# A nanobody on a Tudor domain protein, variant by variant

The starting design is a 118-residue nanobody, modelled with its three CDR loops and part of its framework against the target, a Tudor domain-containing protein from Pseudomonadota.

Target: MKIWLVIGALLGGAATAQAQSPGDWVLARFKNGNYWFPGVLQSVSGDRLTIQYDDGDRETLPLSSVRPYNWTIGSRVECNFKGGGKWFPGKITSLGGTALAIDYDDGDKERTKTGLCRSR

Starting design: ELQLVESGGGLVQAGGSLTVSCAASGRMSDIILGGWSRQAPGKERELVAVILGETLTFYADTVKGRFTISRDNAKNTLYLQMNSLKPEDTAMYYCAAIGDSGDPPAYWGQGTQVTVSG

Numbering runs sequentially along each chain, without an antibody scheme. The binder's L33, L47, I98 and W108 gather around target L63, while its I32 rests on target R67 and P68. In CDR2, L52, L56 and F58 meet target V26, D24 and L41 respectively. All structures and binding outcomes here are computed predictions, not measurements.

## CDR3 and CDR2

Binder I98 lies against target L63 and S64, and binder D103 forms a salt bridge with target R29. Is a variant with I to V at position 98 and D to G at 103 predicted to bind more strongly? No, it appears comparable, and the start remains the running best. V98 keeps both contacts, and the lost salt bridge seems dispensable.

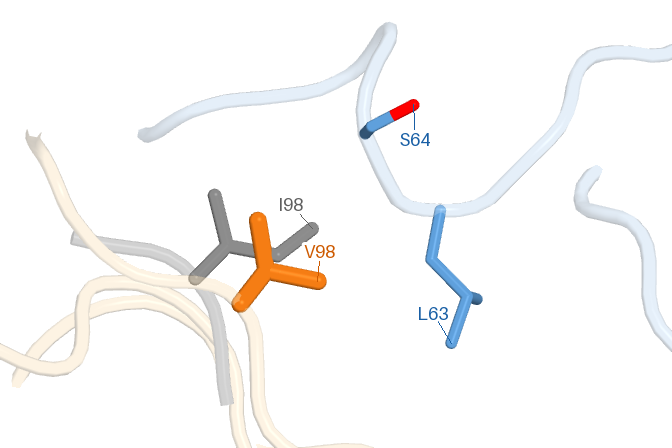
I to V at 98 beside target L63 and S64, with the old side chain gray, the new one orange and target residues blue. These views use one predicted model apiece and draw its polar contacts as dashes; the description keeps to bonds found in a majority of the models.

Binder F58 sits on target L41, while binder G102 grazes target R29, W36 and R67, and binder P104 grazes target S64. Is the binder worse after F to A at 58, G to E at 102 and P to Q at 104? No, it is predicted to bind better, and all three carry forward. A58 still touches target L41, and binder V50 and L52 now reach target L49 and V66. Removing the ring may let CDR2 settle closer, though no substitution is isolated.

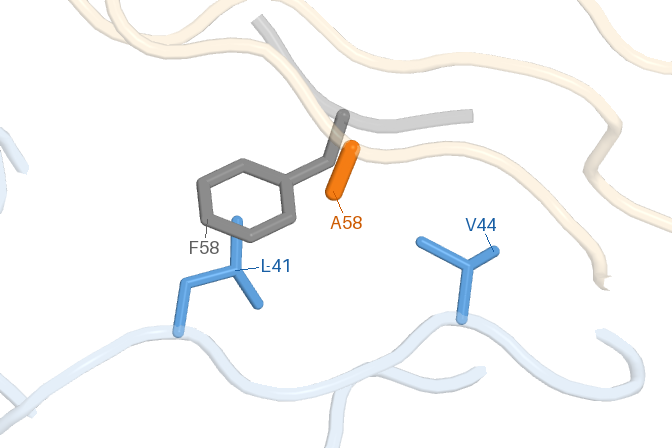
F to A at 58, with target L41 and V44.

Binder L52 now touches target V26, V66 and R67, binder L56 meets target D24, and binder P105 has no lasting contact. Is the design improved by L to Y at 52, L to I at 56 and P to Y at 105? It appears not; predicted binding worsens sharply. No reliable bound arrangement emerges, so crowding by tyrosine is only a guess.

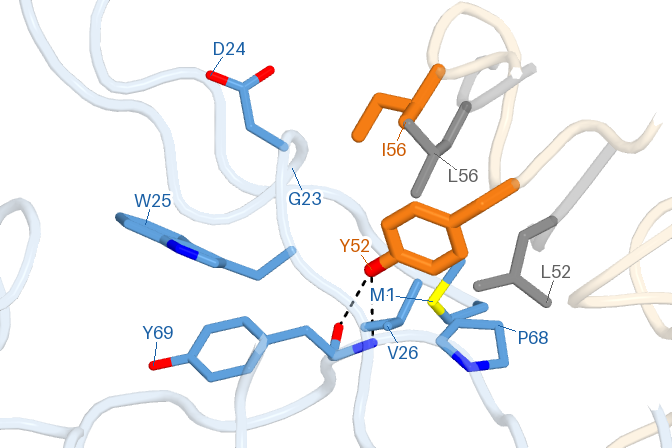
L to Y at 52 and L to I at 56, with target residues including D24, V26 and P68.

## CDR1 and target L63

Binder L33 leans on target L63. Would ordering L to V at position 33 give a better binder? Yes, by prediction, and it becomes the running best. V33 keeps that contact, while binder V50 replaces binder L47 against target L63. The shorter side chain probably lets its neighbours fit differently around this leucine.

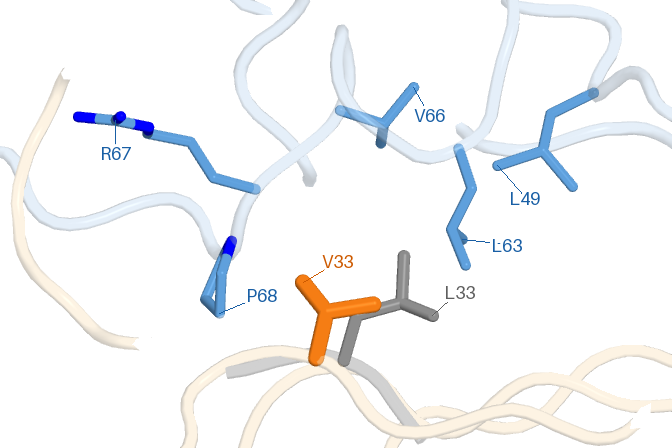
L to V at 33, with target L49, L63 and V66 to P68.

Binder V33 touches target L63, but neighbouring G34 makes no stable contact. Is a variant with V to L at 33 and G to A at 34 predicted to bind more strongly? No, it appears to bind far more weakly. L33 reaches target V66, but binder L52 loses target V66 and R67, and binder V50 loses target L63. Restoring leucine likely explains part of the drop, and the added methyl may disturb the nanobody's own packing.

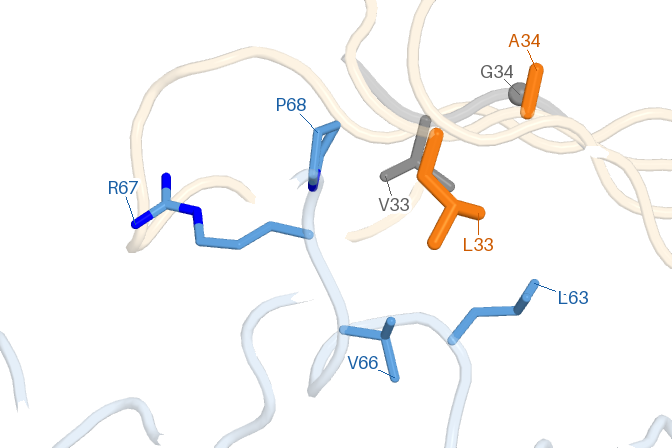
V to L at 33 and G to A at 34, with target L63 and V66 to P68.

## CDR2 and the patch around target V26

Binder L56 rests on target D24, and binder Y59 brushes target V44. Is the design worse than the running best after L to T at 56 and Y to I at 59? Yes, it is predicted to bind worse. T56 hydrogen-bonds to the backbone of target G23, and binder V50 loses target L49. The new bond may not repay the lost nonpolar contact, though either substitution could be responsible.

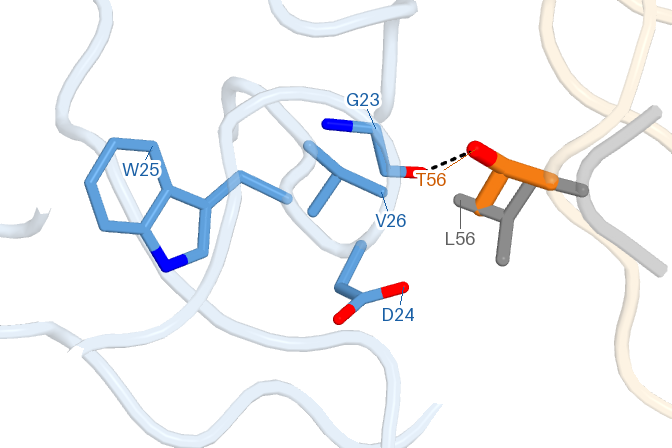
L to T at 56, with target G23 to V26.

Binder L52 contacts target V26, V66 and R67, while binder G99 has no regular partner. Is the binder improved by L to V at 52 and G to E at 99? It appears so in the prediction, and both carry forward. V52 sits against target V26, V66 and P68. Binder Q104 gains target W36 and hydrogen bonds to the backbone of target S64 and V66. E99 stays free, which points tentatively to valine.

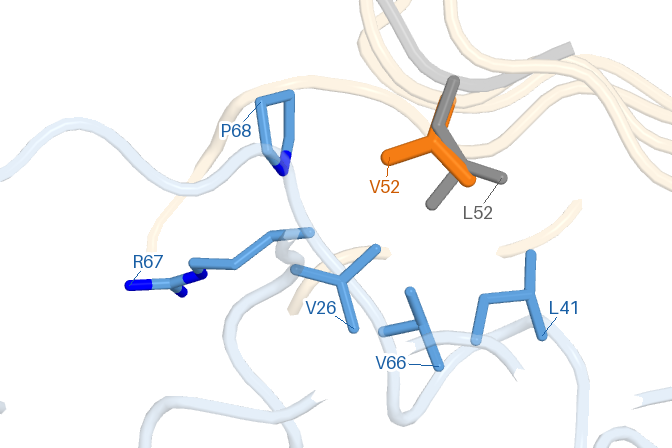
L to V at 52, with target V26, L41 and V66 to P68.

With binder V52 nestled among target V26, V66 and P68, would ordering V to L at 52 alone give a better binder? No, the prediction is a worse one. Leucine touches target V66 and R67 but misses V26 and P68. This reversal isolates position 52 and suggests that a side chain branching near the backbone fits this hydrophobic patch better.

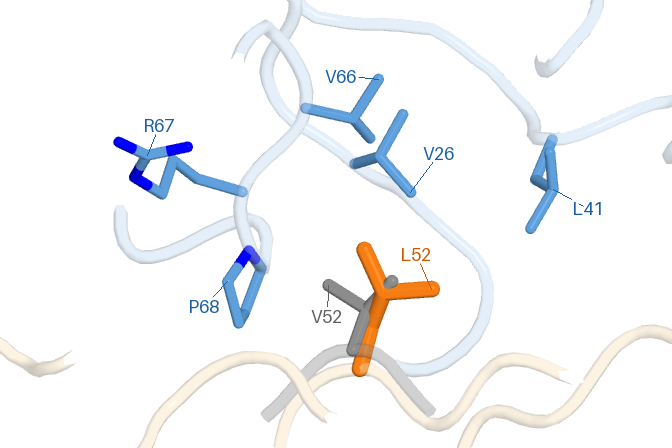
V to L at 52, with target V26, L41 and V66 to P68.

## Across the three loops

Binder I32 covers target R67 and P68, and binder A58 meets target L41. Is a variant with I to V at 32 and A to V at 58 predicted to bind more strongly? No, it appears comparable, and neither is kept. V32 holds only target P68, while V58 adds target S43 and V44. Both sites seem to tolerate modest changes in size.

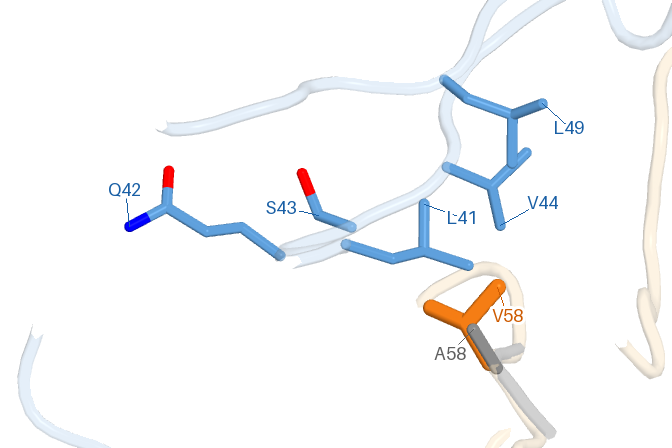
A to V at 58, with target L41 to V44 and L49.

Binder I98 contacts target L63 and S64, binder D100 is free, and binder S101 skims target R67. Is the design worse after I to V at 98, D to E at 100 and S to G at 101? No, predicted binding is about the same, so the running best stands. V98 keeps both partners. Binder Q104 loses some contacts as binder D103 regains its salt bridge to target R29, possibly an even trade.

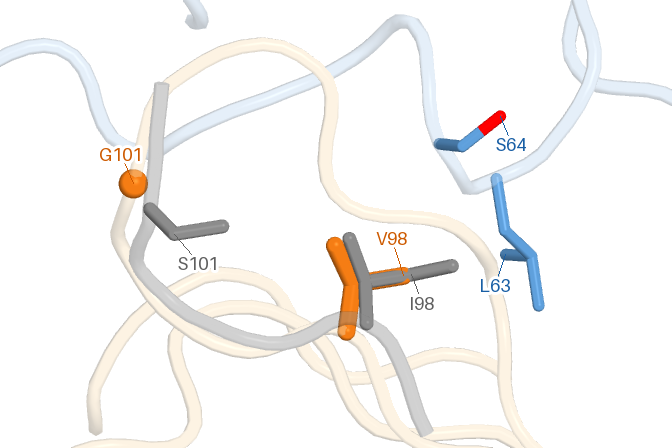
I to V at 98 and S to G at 101, with target L63 and S64.

Binder L56 lies on target D24, and binder S101 only just reaches target R67. Is the design improved by L to F at 56 and S to Y at 101? It appears not; modelled binding falls steeply. F56 moves to target V26 and L41, and Y101 finds no partner. Binder Q104 loses target W36 and its bonds to the target backbone, suggesting that one or both rings displace CDR3.

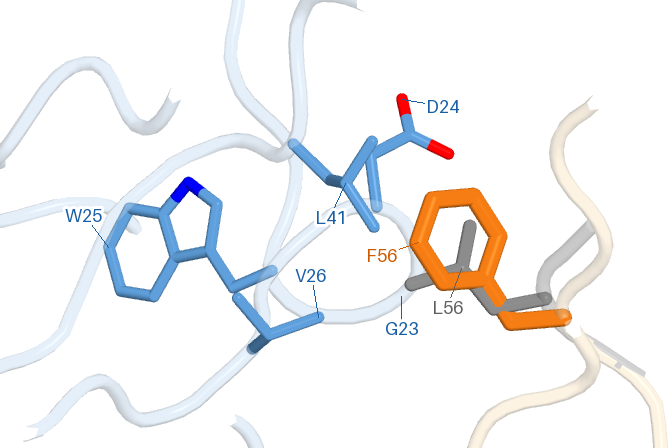
L to F at 56, with target G23 to V26 and L41.

Binder A58 touches just target L41. Would ordering A to V at 58 by itself give a better binder? No, an equivalent one is predicted, and alanine stays. Valine again adds target S43 and V44, while binder L47 loses target L49. The extra reach may simply shift contact from one place to another.

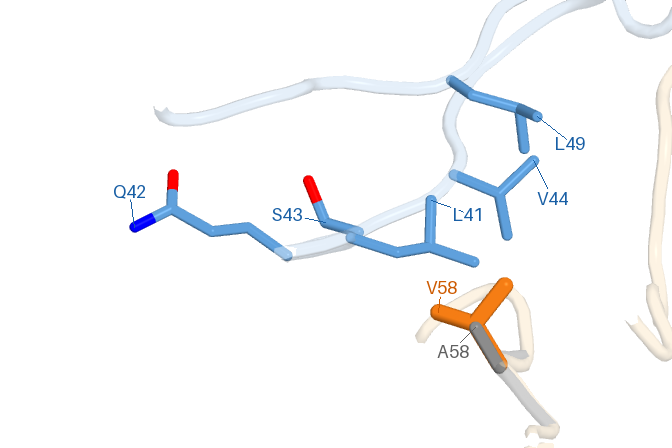
A to V at 58, beside target L41 to V44 and L49.

Binder V52 fits against target V26, V66 and P68, and binder Y59 grazes target V44. Is a variant with V to Y at 52 and Y to W at 59 predicted to bind more strongly? No, it appears much weaker, with no trustworthy placement on the target. Both variants carrying Y52 fare this way, which hints that the ring is too large, although neither tests it alone.

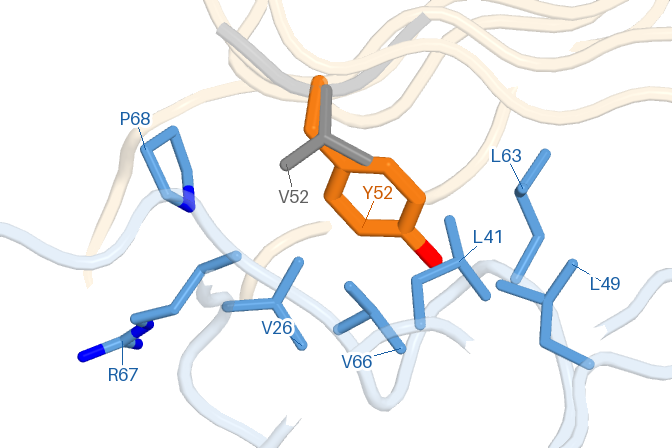
V to Y at 52, laid onto the earlier design's pose, with target residues including V26, V66 and P68.

Binder I32 rests on target R67 and P68, next to the patch under binder V52. Is the design worse after I to Q at 32 and V to I at 52? No, it is expected to bind about the same, and the running best is unchanged. Q32 retains target P68, and I52 keeps target V26, V66 and P68. Isoleucine branches like valine, which may explain why it fits where leucine does less well.

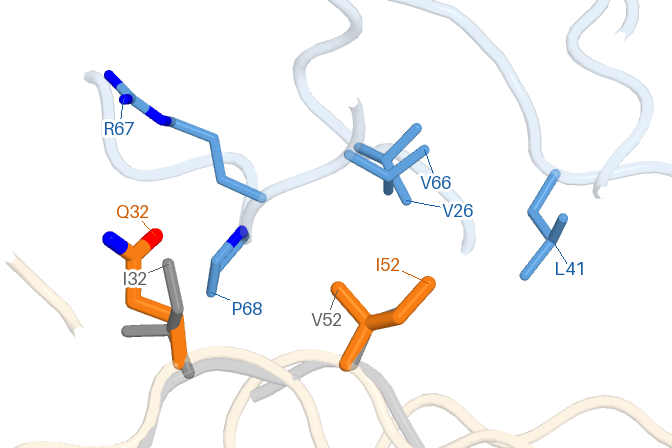
V to I at 52 and I to Q at 32, with target V26, L41 and V66 to P68.

Binder I32 lies across target R67 and P68, and binder A58 faces target L41. Is the binder improved by I to F at 32 and A to W at 58? It appears not; predicted binding is far worse. The complex is too uncertain to read contacts from, though one or both rings may prevent a close approach.

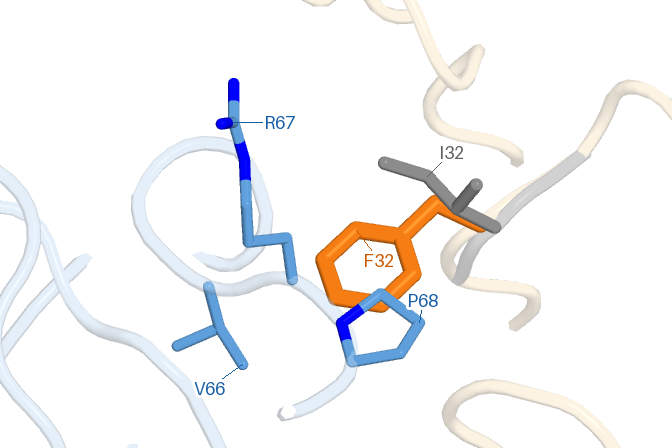
I to F at 32, laid onto the earlier design's pose, with target V66, R67 and P68.

Binder L56 contacts target D24. Would ordering L to V at 56 give a better binder? No, the computed result is equivalent, and leucine stays. V56 keeps target D24 and adds target V26 and L41, so a compact aliphatic residue seems acceptable here, without benefit from the added contacts.

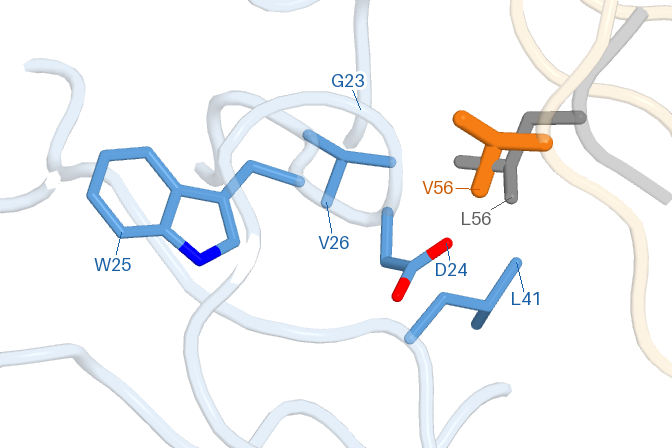
L to V at 56, with target G23 to V26 and L41.

## CDR3 along target L63 to R67

Binder Q104 touches target W36 and R67, and hydrogen-bonds to target R67 and the backbone of S64 and V66. Binder L56 meets target D24, and binder I98 meets target L63 and S64. Is a variant with L to I at 56, I to M at 98 and Q to M at 104 predicted to bind more strongly? No, it appears weaker. I56 adds target V26 and L41, M98 keeps its partners, and M104 retains only target W36. Methionine cannot replace glutamine's hydrogen bonds, but the contacts do not single out a cause.

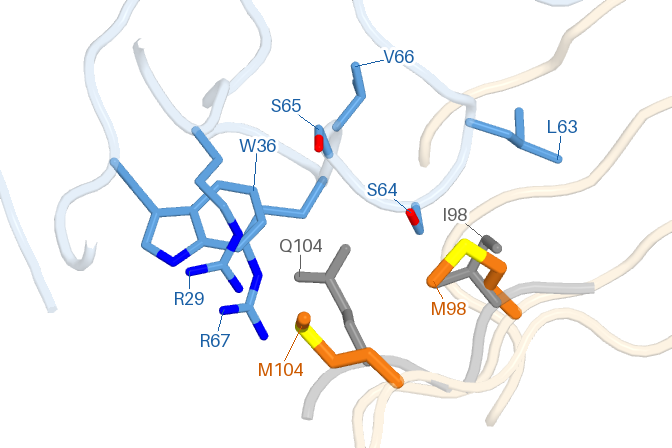
Q to M at 104 and I to M at 98, with target R29, W36 and L63 to R67.

Binder I32 and Q104 share target R67, while binder I98 covers target L63 and S64. Is the design worse after I to Y at 32, I to S at 98 and Q to Y at 104? Yes, it is predicted to bind far worse. Y32 keeps target R67 and P68, but S98 loses its hold and Y104 shifts to target L63. Losing the hydrophobic side chain at 98 is a plausible cause, as is the added bulk.

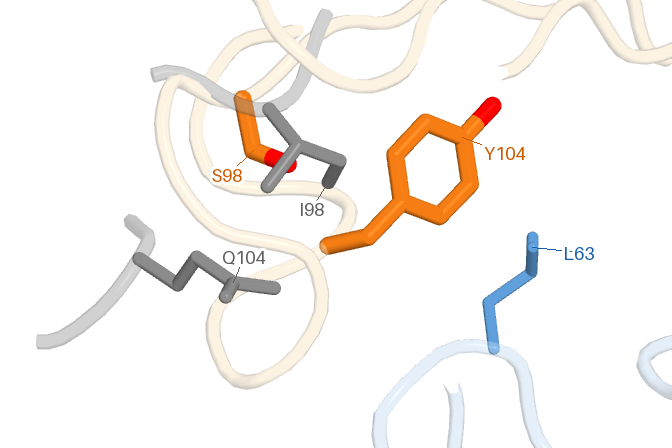
Q to Y at 104 and I to S at 98 near target L63, with the old binder laid onto the new pose.

Binder Y59 brushes target V44, and binder Q104 bonds to target S64, V66 and R67. Is the design improved by Y to F at 59 and Q to A at 104? It appears not; predicted binding hardly changes, and neither is kept. F59 still grazes target V44, and A104 merely skims target S64. Glutamine's bonds therefore seem optional, perhaps offset by the returning salt bridge between binder D103 and target R29.

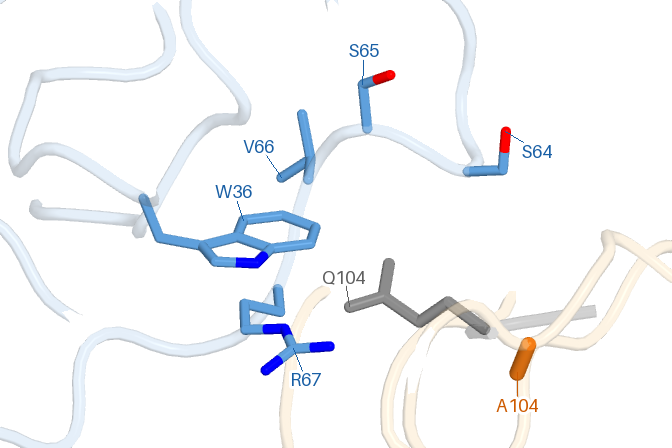
Q to A at 104, with target W36 and S64 to R67.

## The whole interface

The best design overall carries V33, V52, A58, E99, E102 and Q104, and is predicted to bind far better than the start.

Its sequence: ELQLVESGGGLVQAGGSLTVSCAASGRMSDIIVGGWSRQAPGKERELVAVIVGETLTAYADTVKGRFTISRDNAKNTLYLQMNSLKPEDTAMYYCAAIEDSEDQPAYWGQGTQVTVSG

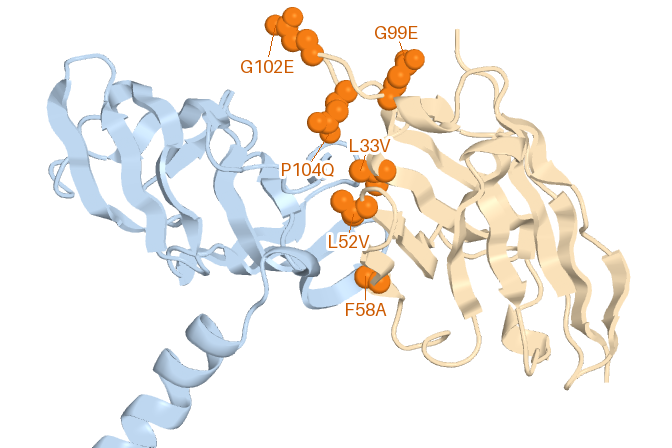
The whole complex, with the target pale blue, the binder pale orange and side chains that differ from the start as orange spheres.

The predictions favor compact hydrophobic side chains over the target's V26, L63, V66 and P68. The clearest evidence is at binder positions 33 and 52, where valine beats leucine in single substitutions; isoleucine also appears acceptable at 52. Binder V50 and an isoleucine or valine at 98 complete the cover of target L63. Framework L47, never varied, contacts target V44, D47 and L49 and forms a backbone hydrogen bond with target G46.

Around that core, the binder does comparably with alanine or valine at 58, leucine or valine at 56, and isoleucine, valine or glutamine at 32. Glutamine at 104 supplies hydrogen bonds, though alanine appears tolerated.

The predictions favor keeping binder G34 and avoiding serine at 98 and aromatic rings at 32, 52 and 56, although these warnings all come from combined substitutions. On this surface, a close fit seems to count for more than bulk or extra contacts.